# Mutating a nanobody against flagellar protein FlgN

The target is flagellar protein FlgN from Sphingomonadaceae, possibly a single domain of it.

Target sequence: MTNQRRAERASRSARYLSEEKFQALTGQVQTSYEKLDELLAHMLRMHADMIDTARTAGLEPEKGQKLFRKLNTCVSDLVISREDLVGAHLEATRIRMRTNQAERADGCYSPRPLIEGHQNGIRLVG

Starting nanobody, numbered sequentially: QVQLQESGGGLVQAGGSLRLSCAASGSISSSNVMGWYRQAPGKQREFVAISYFGLLYYAGSVKGRFTISRDNAKNTVYLQMNSLEPEDTAVYYCNVYKDSVDYWGQGTQVTVSA

Predicted starting complex, target first:
């Protein structure tokens, strides 16, 4: 009995992502979105300030153009990073659903998330 | 130097839509950062949407549901809010960043009931 229960728990643990671990990871993802959004809003303000400063200081056109391109790239790369985080979040959700399907085969029912990891018709990518 | 007046807030059921407007008094252009923030009770004010040089930026929680648009000739920015959820309940503030100064409106309440 003890060895049987230990083996069953080990098998479940190997294939089951605990609710507590999943909730903790979800919280970290939510915090990451909040920090990225805050950073984006800040960088847009900084971008505007740098353009205004360069104009007022009479920065040479060649140096001004390079500065503006790098600032634009930095903002664009932040947006892309946020898209990649969405993609990672979706993949983590898919991994949980695969794990929970093994749990459901044991007779447990779990409602699907609103944003299911299924790619057909999902809105979070865009 | 810039004054902002929001309108269009109100009470709406989940799944519904609202359109917020913000009229600015004073000179603004596409080179100024303009957009919307919101603050729910007990939380920090957070970015919702920004328009800057014709580019549009959204917080992840609203992307795909909210649309910012801007009419520079009317000095007005809009926020179309679709598929509203109770978590969108907040005071929404119009914001303009110009000459290193943030200008804020008085806010408009949006309440989304279940």
């Amino acid at each position: 009995m003890t060895n049987q229960r230990r083996a069953e728990r080990a098998s479940r643990s190997a294939r089951y992502l605990s609710e507590e671990k999943f909730q903790a990871l979800t919280g970290q993802v939510q915090t990451s979105y909040e920090k990225l959004d805050e950073l984006l809003a800040h960088m847009l303000r900084m971008h505007a300030d740098m353009i205004d400063t360069a104009r007022t200081a009479g920065l040479e056109p060649e140096k001004g153009q390079k500065l503006f391109r790098k600032l634009n790239t930095c903002v664009s790369d932040l947006v892309i990073s946020r898209e990649d985080l969405v993609g990672a979040h979706l993949e983590a959700t898919r991994i949980r659903m695969r794990t929970n399907q093994a749990e459901r085969a044991d007779g447990c029912y779990s409602p699907r998330p609103l944003i299911e990891g299924h790619q057909n018709g999902i809105r979070l990518v865009g | 130097q810039v004054q902002l007046q929001e309108s269009g807030g109100g009470l709406v059921q989940a799944g519904g839509s609202l359109r917020l407007s913000c009229a600015a008094s004073g000179s603004i252009s596409s080179s100024n950062v303009m957009g919307w923030y919101r603050q729910a009770p007990g939380k920090q004010r957070e970015f919702v949407a920004i328009s800057y040089f014709g580019l549009l930026y959204y917080a992840g929680s609203v992307k795909g549901r909210f649309t910012i648009s801007r009419d520079n000739a009317k000095n007005t920015v809009y926020l179309q809010m679709n598929s509203l959820e109770p978590e969108d309940t907040a005071v929404y503030y119009c914001n303009v960043y110009k000459d290193s100064v943030d200008y804020w409106g008085q806010g408009t309440q949006v309440t989304v009931s279940a």

Every structure and effect described here is predicted, and none is measured.

## Step 1: phenylalanine in place of Tyr52, aspartate in place of Tyr57

Problem: Both tyrosines lie in the binder's CDR2, with unknown contacts because the starting design has no reliable placement. Does replacing them help?

Solution: The predicted effect is negative. The variant's placement is also uncertain, so contacts cannot explain why.

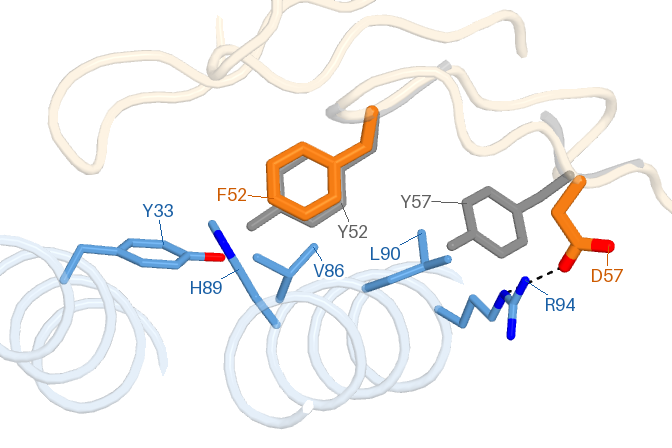
Phenylalanine in place of Tyr52 and aspartate in place of Tyr57 (old gray, new orange), with the old binder overlaid on the new pose near target Val86 and His89 (blue). The close-ups each come from a single predicted structure, whose polar contacts are dashed; the text counts only contacts that most of the models share.

## Step 2: glutamine in place of Leu55, lysine in place of Ala59

Problem: Neither CDR2 residue has defined contacts. What do these mutations do?

Solution: The variant is predicted to bind better and becomes the best design so far. Lys59 forms a salt bridge with target Asp37, while Gln55 makes no consistent contact. The charge pair probably helps anchor the binder, though neither mutation is tested alone.

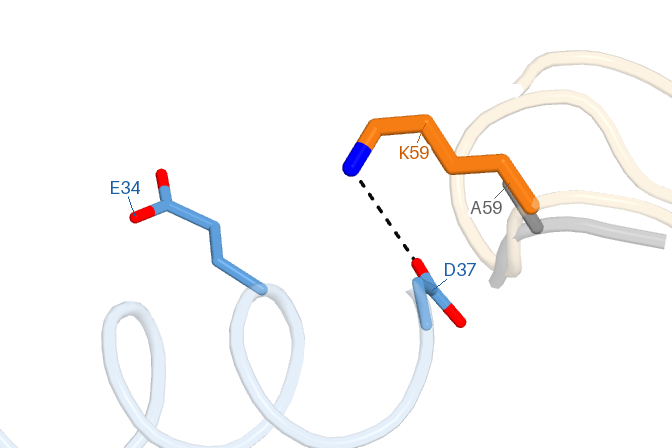
Lysine in place of Ala59, with target Glu34 and Asp37.

## Step 3: arginine in place of Ser31, glutamate in place of Ser100

Problem: Ser31 (CDR1) grazes target Ala48, and Ser100 (CDR3) hydrogen-bonds to target Asp49. How do charged replacements fare?

Solution: They are predicted to be strongly deleterious, leaving no dependable binding mode. Glu100 may repel the aspartate that serine bonds to.

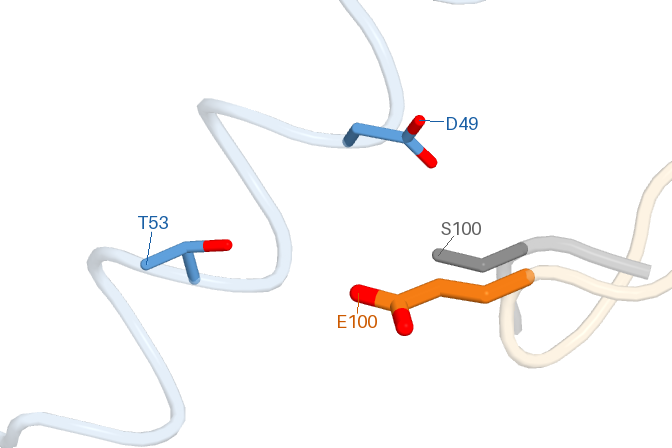
Glutamate in place of Ser100, overlaid on the earlier pose near target Asp49 and Thr53.

## Step 4: arginine in place of Tyr52, isoleucine in place of Tyr57

Problem: Tyr52 rests against target Leu44, His47 and Ala48, hydrogen-bonding to His47 and the Ala48 backbone. Binder Tyr57 covers target Leu40, Leu44, Val75 and Val79. What happens without both rings?

Solution: Predicted binding is far worse, and the complex becomes ill-defined. Broad rings probably cover this largely nonpolar surface better than charged or smaller side chains.

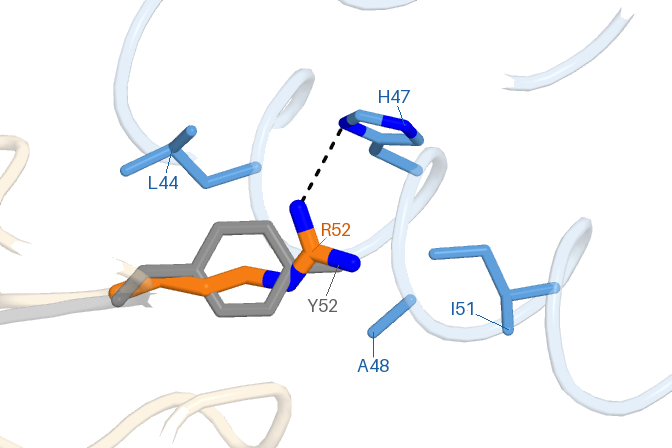
Arginine in place of Tyr52, with target Leu44, His47 and Ala48.

## Step 5: phenylalanine in place of Tyr57, alanine in place of Tyr58

Problem: Tyr57 covers that hydrophobic patch, while its CDR2 neighbour Tyr58 brushes target Asp37. What does trimming them do?

Solution: The predicted effect is strongly negative, with no reliable placement. The Tyr57 hydroxyl or Tyr58 ring may support the loop, but the contacts do not explain so large a loss.

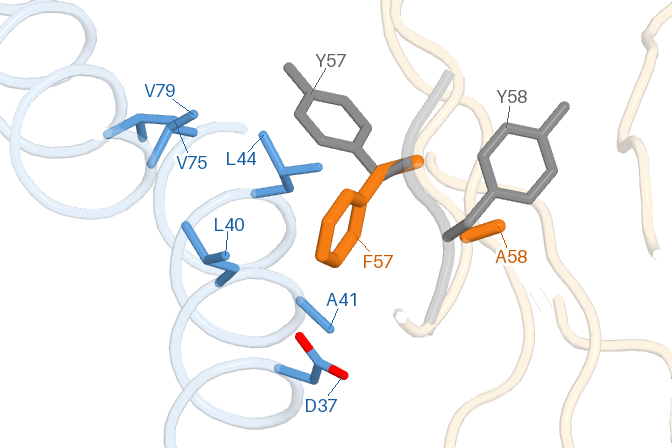
Phenylalanine in place of Tyr57 and alanine in place of Tyr58, with target Asp37, Leu40 and Leu44.

## Step 6: alanine in place of Val33, asparagine in place of Tyr97

Problem: Val33 (CDR1) contacts target Leu44. Tyr97 (CDR3) lies against target Arg45 and Asp49, hydrogen-bonding to the latter. Do smaller residues suit these sites?

Solution: This variant is predicted to bind far worse and cannot be placed with confidence. Both replacements may be too short to maintain the packing.

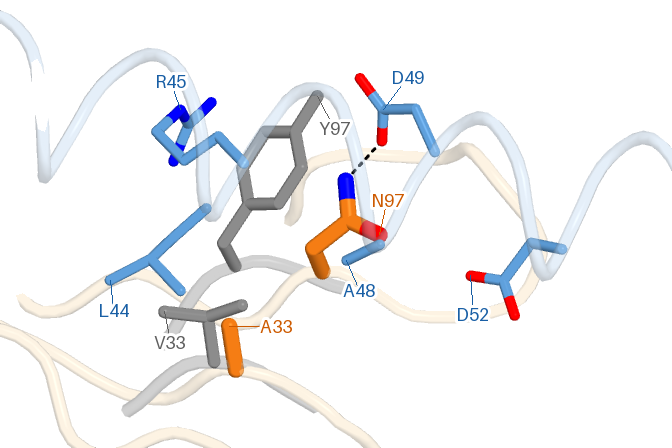
Alanine in place of Val33 and asparagine in place of Tyr97, with target Leu44, Arg45 and Asp49.

## Step 7: tyrosine in place of Val33, glutamine in place of Asn95

Problem: Val33 meets target Leu44, and Asn95 (CDR3) hydrogen-bonds to target Arg45. Do larger residues suit these sites?

Solution: The pair is predicted to be highly deleterious, and no clear arrangement emerges. The added bulk may crowd the target helix.

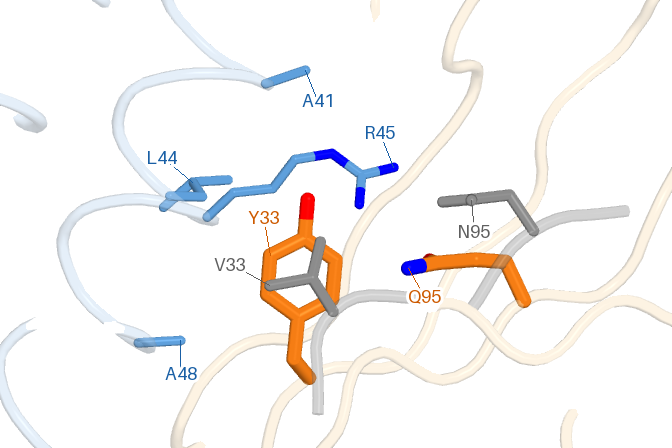
Tyrosine in place of Val33 and glutamine in place of Asn95, with target Leu44 and Arg45.

## Step 8: asparagine in place of Ser31, isoleucine in place of Tyr57

Problem: Ser31 skims target Ala48, while Tyr57 spans the target's leucine and valine patch. What follows from replacing both?

Solution: Predicted binding falls sharply, and the binder's position becomes uncertain. Ile57 is shared with step 4, which suggests lost ring packing, although Asn31 may contribute.

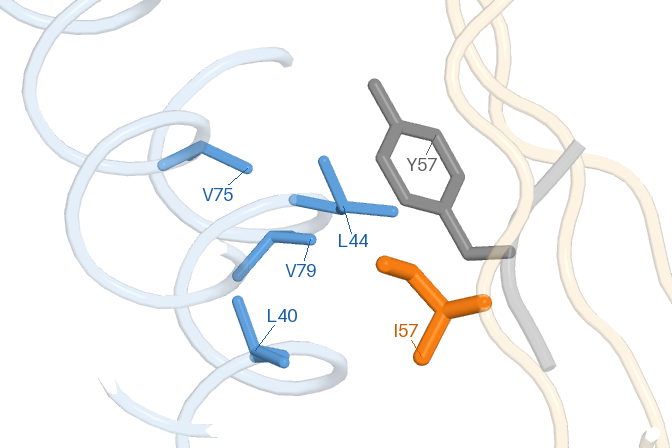
Isoleucine in place of Tyr57, with target Leu40, Leu44, Val75 and Val79.

## Step 9: leucine in place of Phe53, leucine in place of Asp99

Problem: Phe53 (CDR2) leans on target Ile51, and Asp99 (CDR3) sits near the likewise negative target Asp52. How do leucines compare?

Solution: They are predicted to be beneficial and join the best design so far. Leu99 rests against target Asp52, whereas Leu53 only grazes target His47. Relief of charge repulsion is the likelier cause, though it is not isolated.

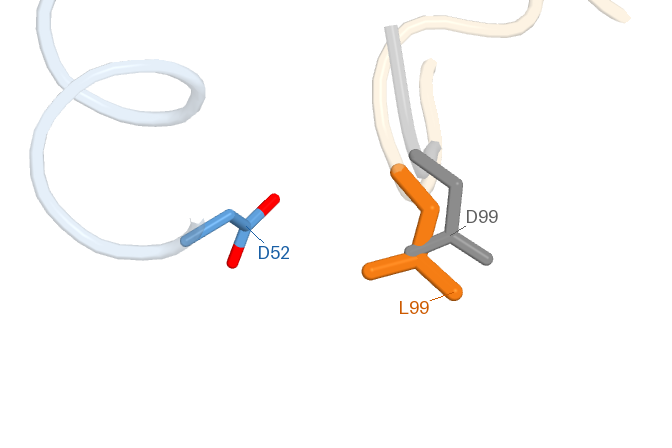
Leucine in place of Asp99, with target Asp52.

## Step 10: phenylalanine in place of Tyr52, histidine in place of Tyr97

Problem: Besides packing, Tyr52 hydrogen-bonds to target His47 and Ala48, and Tyr97 to target Asp49. What do different rings change?

Solution: The mutations are predicted to be neutral and are not kept. Phe52 retains the packing without the hydrogen bonds, and His97 retains both kinds of contact. Binder Ser31 and Leu53 gain packing with target Ile51, and Ser31 hydrogen-bonds to target Arg55. The rings may matter more than the hydroxyls, or these gains may offset a loss.

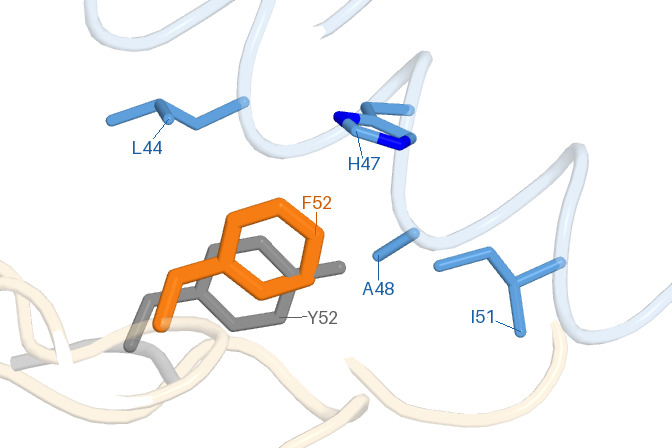
Phenylalanine in place of Tyr52, with target Leu44, His47 and Ala48.

## Step 11: phenylalanine in place of Tyr57, serine in place of Tyr97

Problem: Tyr57 now covers target Leu40, Leu44 and Val75, and Tyr97 engages target Arg45 and Asp49. What if one keeps only a ring and the other only a hydroxyl?

Solution: A large negative effect is predicted, without a trustworthy complex. Serine probably cannot reach as far as Tyr97, but Phe57, shared with step 5, is also suspect.

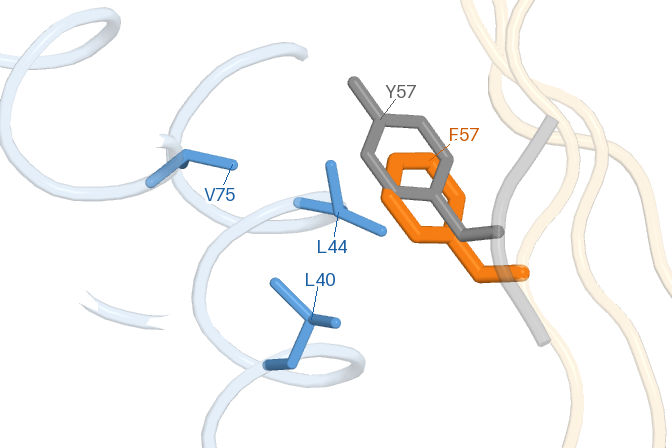
Phenylalanine in place of Tyr57, with target Leu40, Leu44 and Val75.

## Step 12: arginine in place of Ile50, leucine in place of Lys59

Problem: Ile50 contacts target Ala41 and Leu44, and Lys59 pairs with target Asp37. What does moving the positive charge within CDR2 do?

Solution: The design is predicted to bind much worse, with no settled position. Leucine cannot form the salt bridge, and arginine probably suits the nonpolar site poorly.

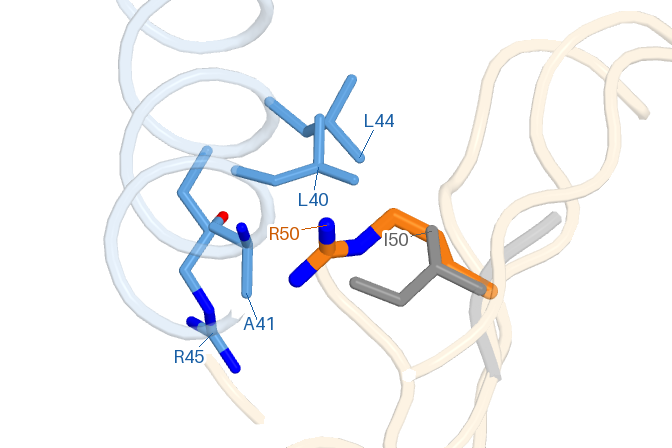
Arginine in place of Ile50, overlaid on the earlier pose near target Ala41, Leu44 and Arg45.

## Step 13: glutamate in place of Tyr52, asparagine in place of Ser100

Problem: Tyr52 lies across target Leu44, His47 and Ala48, and Ser100 hydrogen-bonds to target Asp49. Can other polar residues serve?

Solution: These are predicted to be severely deleterious, leaving the interface unresolved. Unlike phenylalanine, Glu52 removes the ring and may bury a charge. The share due to Asn100 is unknown.

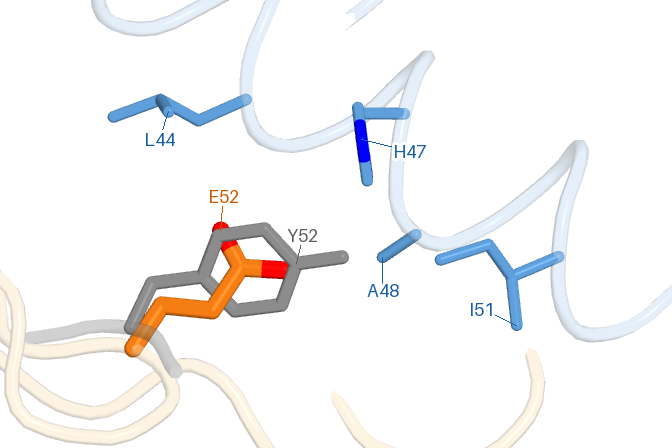
Glutamate in place of Tyr52, overlaid on the earlier pose near target Leu44, His47 and Ala48.

## Step 14: proline in place of Val33, asparagine in place of Leu56

Problem: Val33 now only brushes target Leu44, Arg45 and Ala48, and Leu56 (CDR2) has no lasting contact. What is the effect of replacing them?

Solution: The predicted effect is positive, making this the best design so far. Pro33 sits against target Ala48, Asn56 finds no steady partner, and binder Asn95 loses its hydrogen bond to target Arg45. Proline may fit more snugly or stiffen CDR1, while Asn56 may better suit an exposed position.

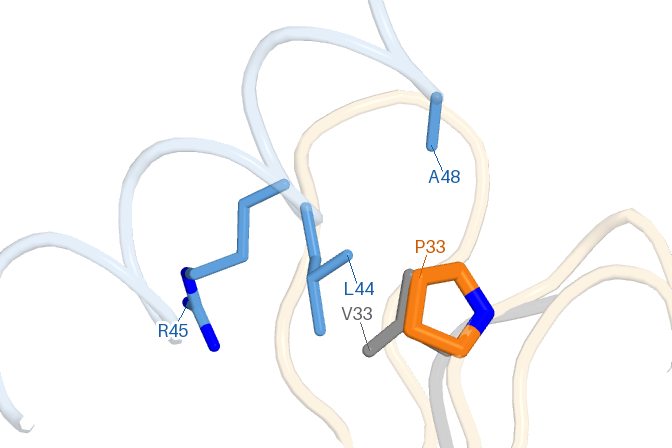
Proline in place of Val33, with target Leu44, Arg45 and Ala48.

## Step 15: glutamate in place of Tyr97, histidine in place of Ser100

Problem: Both CDR3 residues hydrogen-bond to target Asp49, and Tyr97 also lies against target Arg45. How does the new pair fare?

Solution: Much worse binding is predicted, with no credible placement. Glu97 may repel target Asp49, and histidine may be too bulky for serine's site.

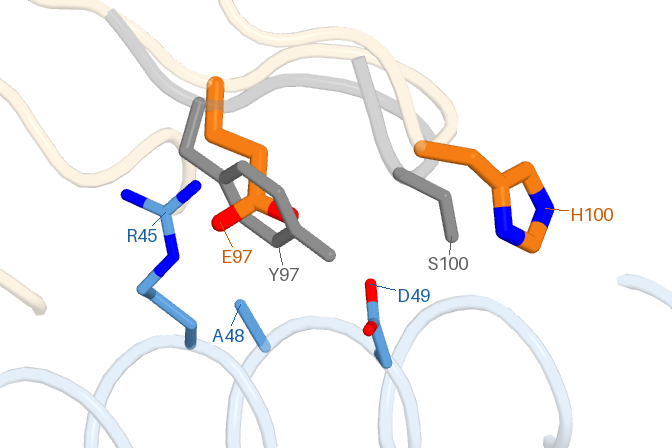
Glutamate in place of Tyr97 and histidine in place of Ser100, overlaid on the earlier pose near target Arg45 and Asp49.

## Step 16: alanine in place of Ile50, serine in place of Tyr58

Problem: Ile50 presses on target Ala41 and Leu44, while Tyr58 skims target Asp37 and Leu40. What does shortening both do?

Solution: It is predicted to be strongly deleterious. Ala50 only grazes target Leu44, and Ser58 target Leu40. In the binder's framework, Phe47 loses its packing with target Asp37 and Leu40, and Lys63 its salt bridge with target Glu83. Removing bulk probably loosens this whole side of the interface.

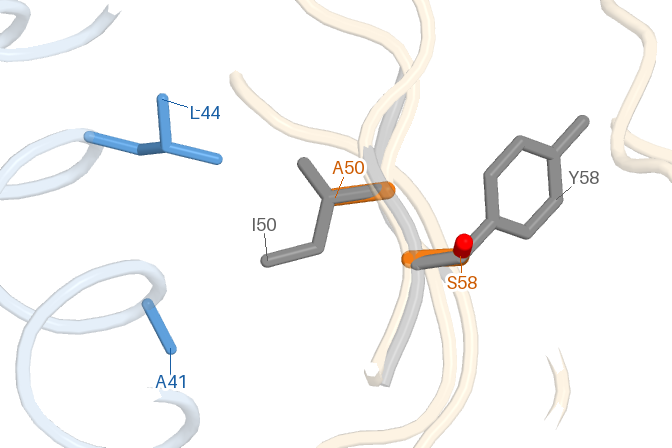
Alanine in place of Ile50 and serine in place of Tyr58, with target Ala41 and Leu44.

## What FlgN wants from a binder

The overall best design comes from step 14 and carries Pro33, Leu53, Gln55, Asn56, Lys59 and Leu99. It is predicted to bind far better than the start, with moderate confidence in its interface.

Final sequence: QVQLQESGGGLVQAGGSLRLSCAASGSISSSNPMGWYRQAPGKQREFVAISYLGQNYYKGSVKGRFTISRDNAKNTVYLQMNSLEPEDTAVYYCNVYKLSVDYWGQGTQVTVSA

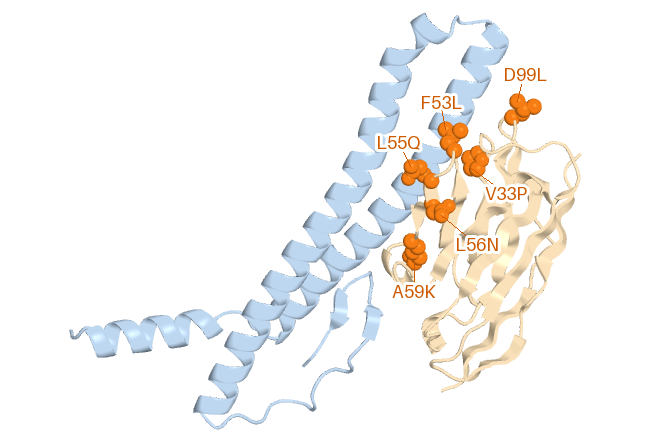
The final complex, with the target pale blue, the binder pale orange and the mutated side chains as orange spheres.

The predictions favor nonpolar cover for the helical surface around target Leu44, supplied by binder Phe47, Ile50, Tyr57 and an aromatic residue at 52, with compact Pro33 against target Ala48.

Around this core, they favor complementary polar groups: binder Lys59 and the Gly60 backbone for target Asp37, Lys63 for target Glu83, and Asp102 for target Arg45. Target Asp49 is served by a hydrogen-bonding ring at binder position 97 and by small Ser100, while uncharged Leu99 suits target Asp52.

Since all mutations come in pairs, single-position preferences remain inferences. The predictions argue against acidic residues facing target Asp49 or Asp52, charges in the nonpolar core, a bulky ring at binder position 33, and shrinking binder Ile50, Tyr57 or Tyr58.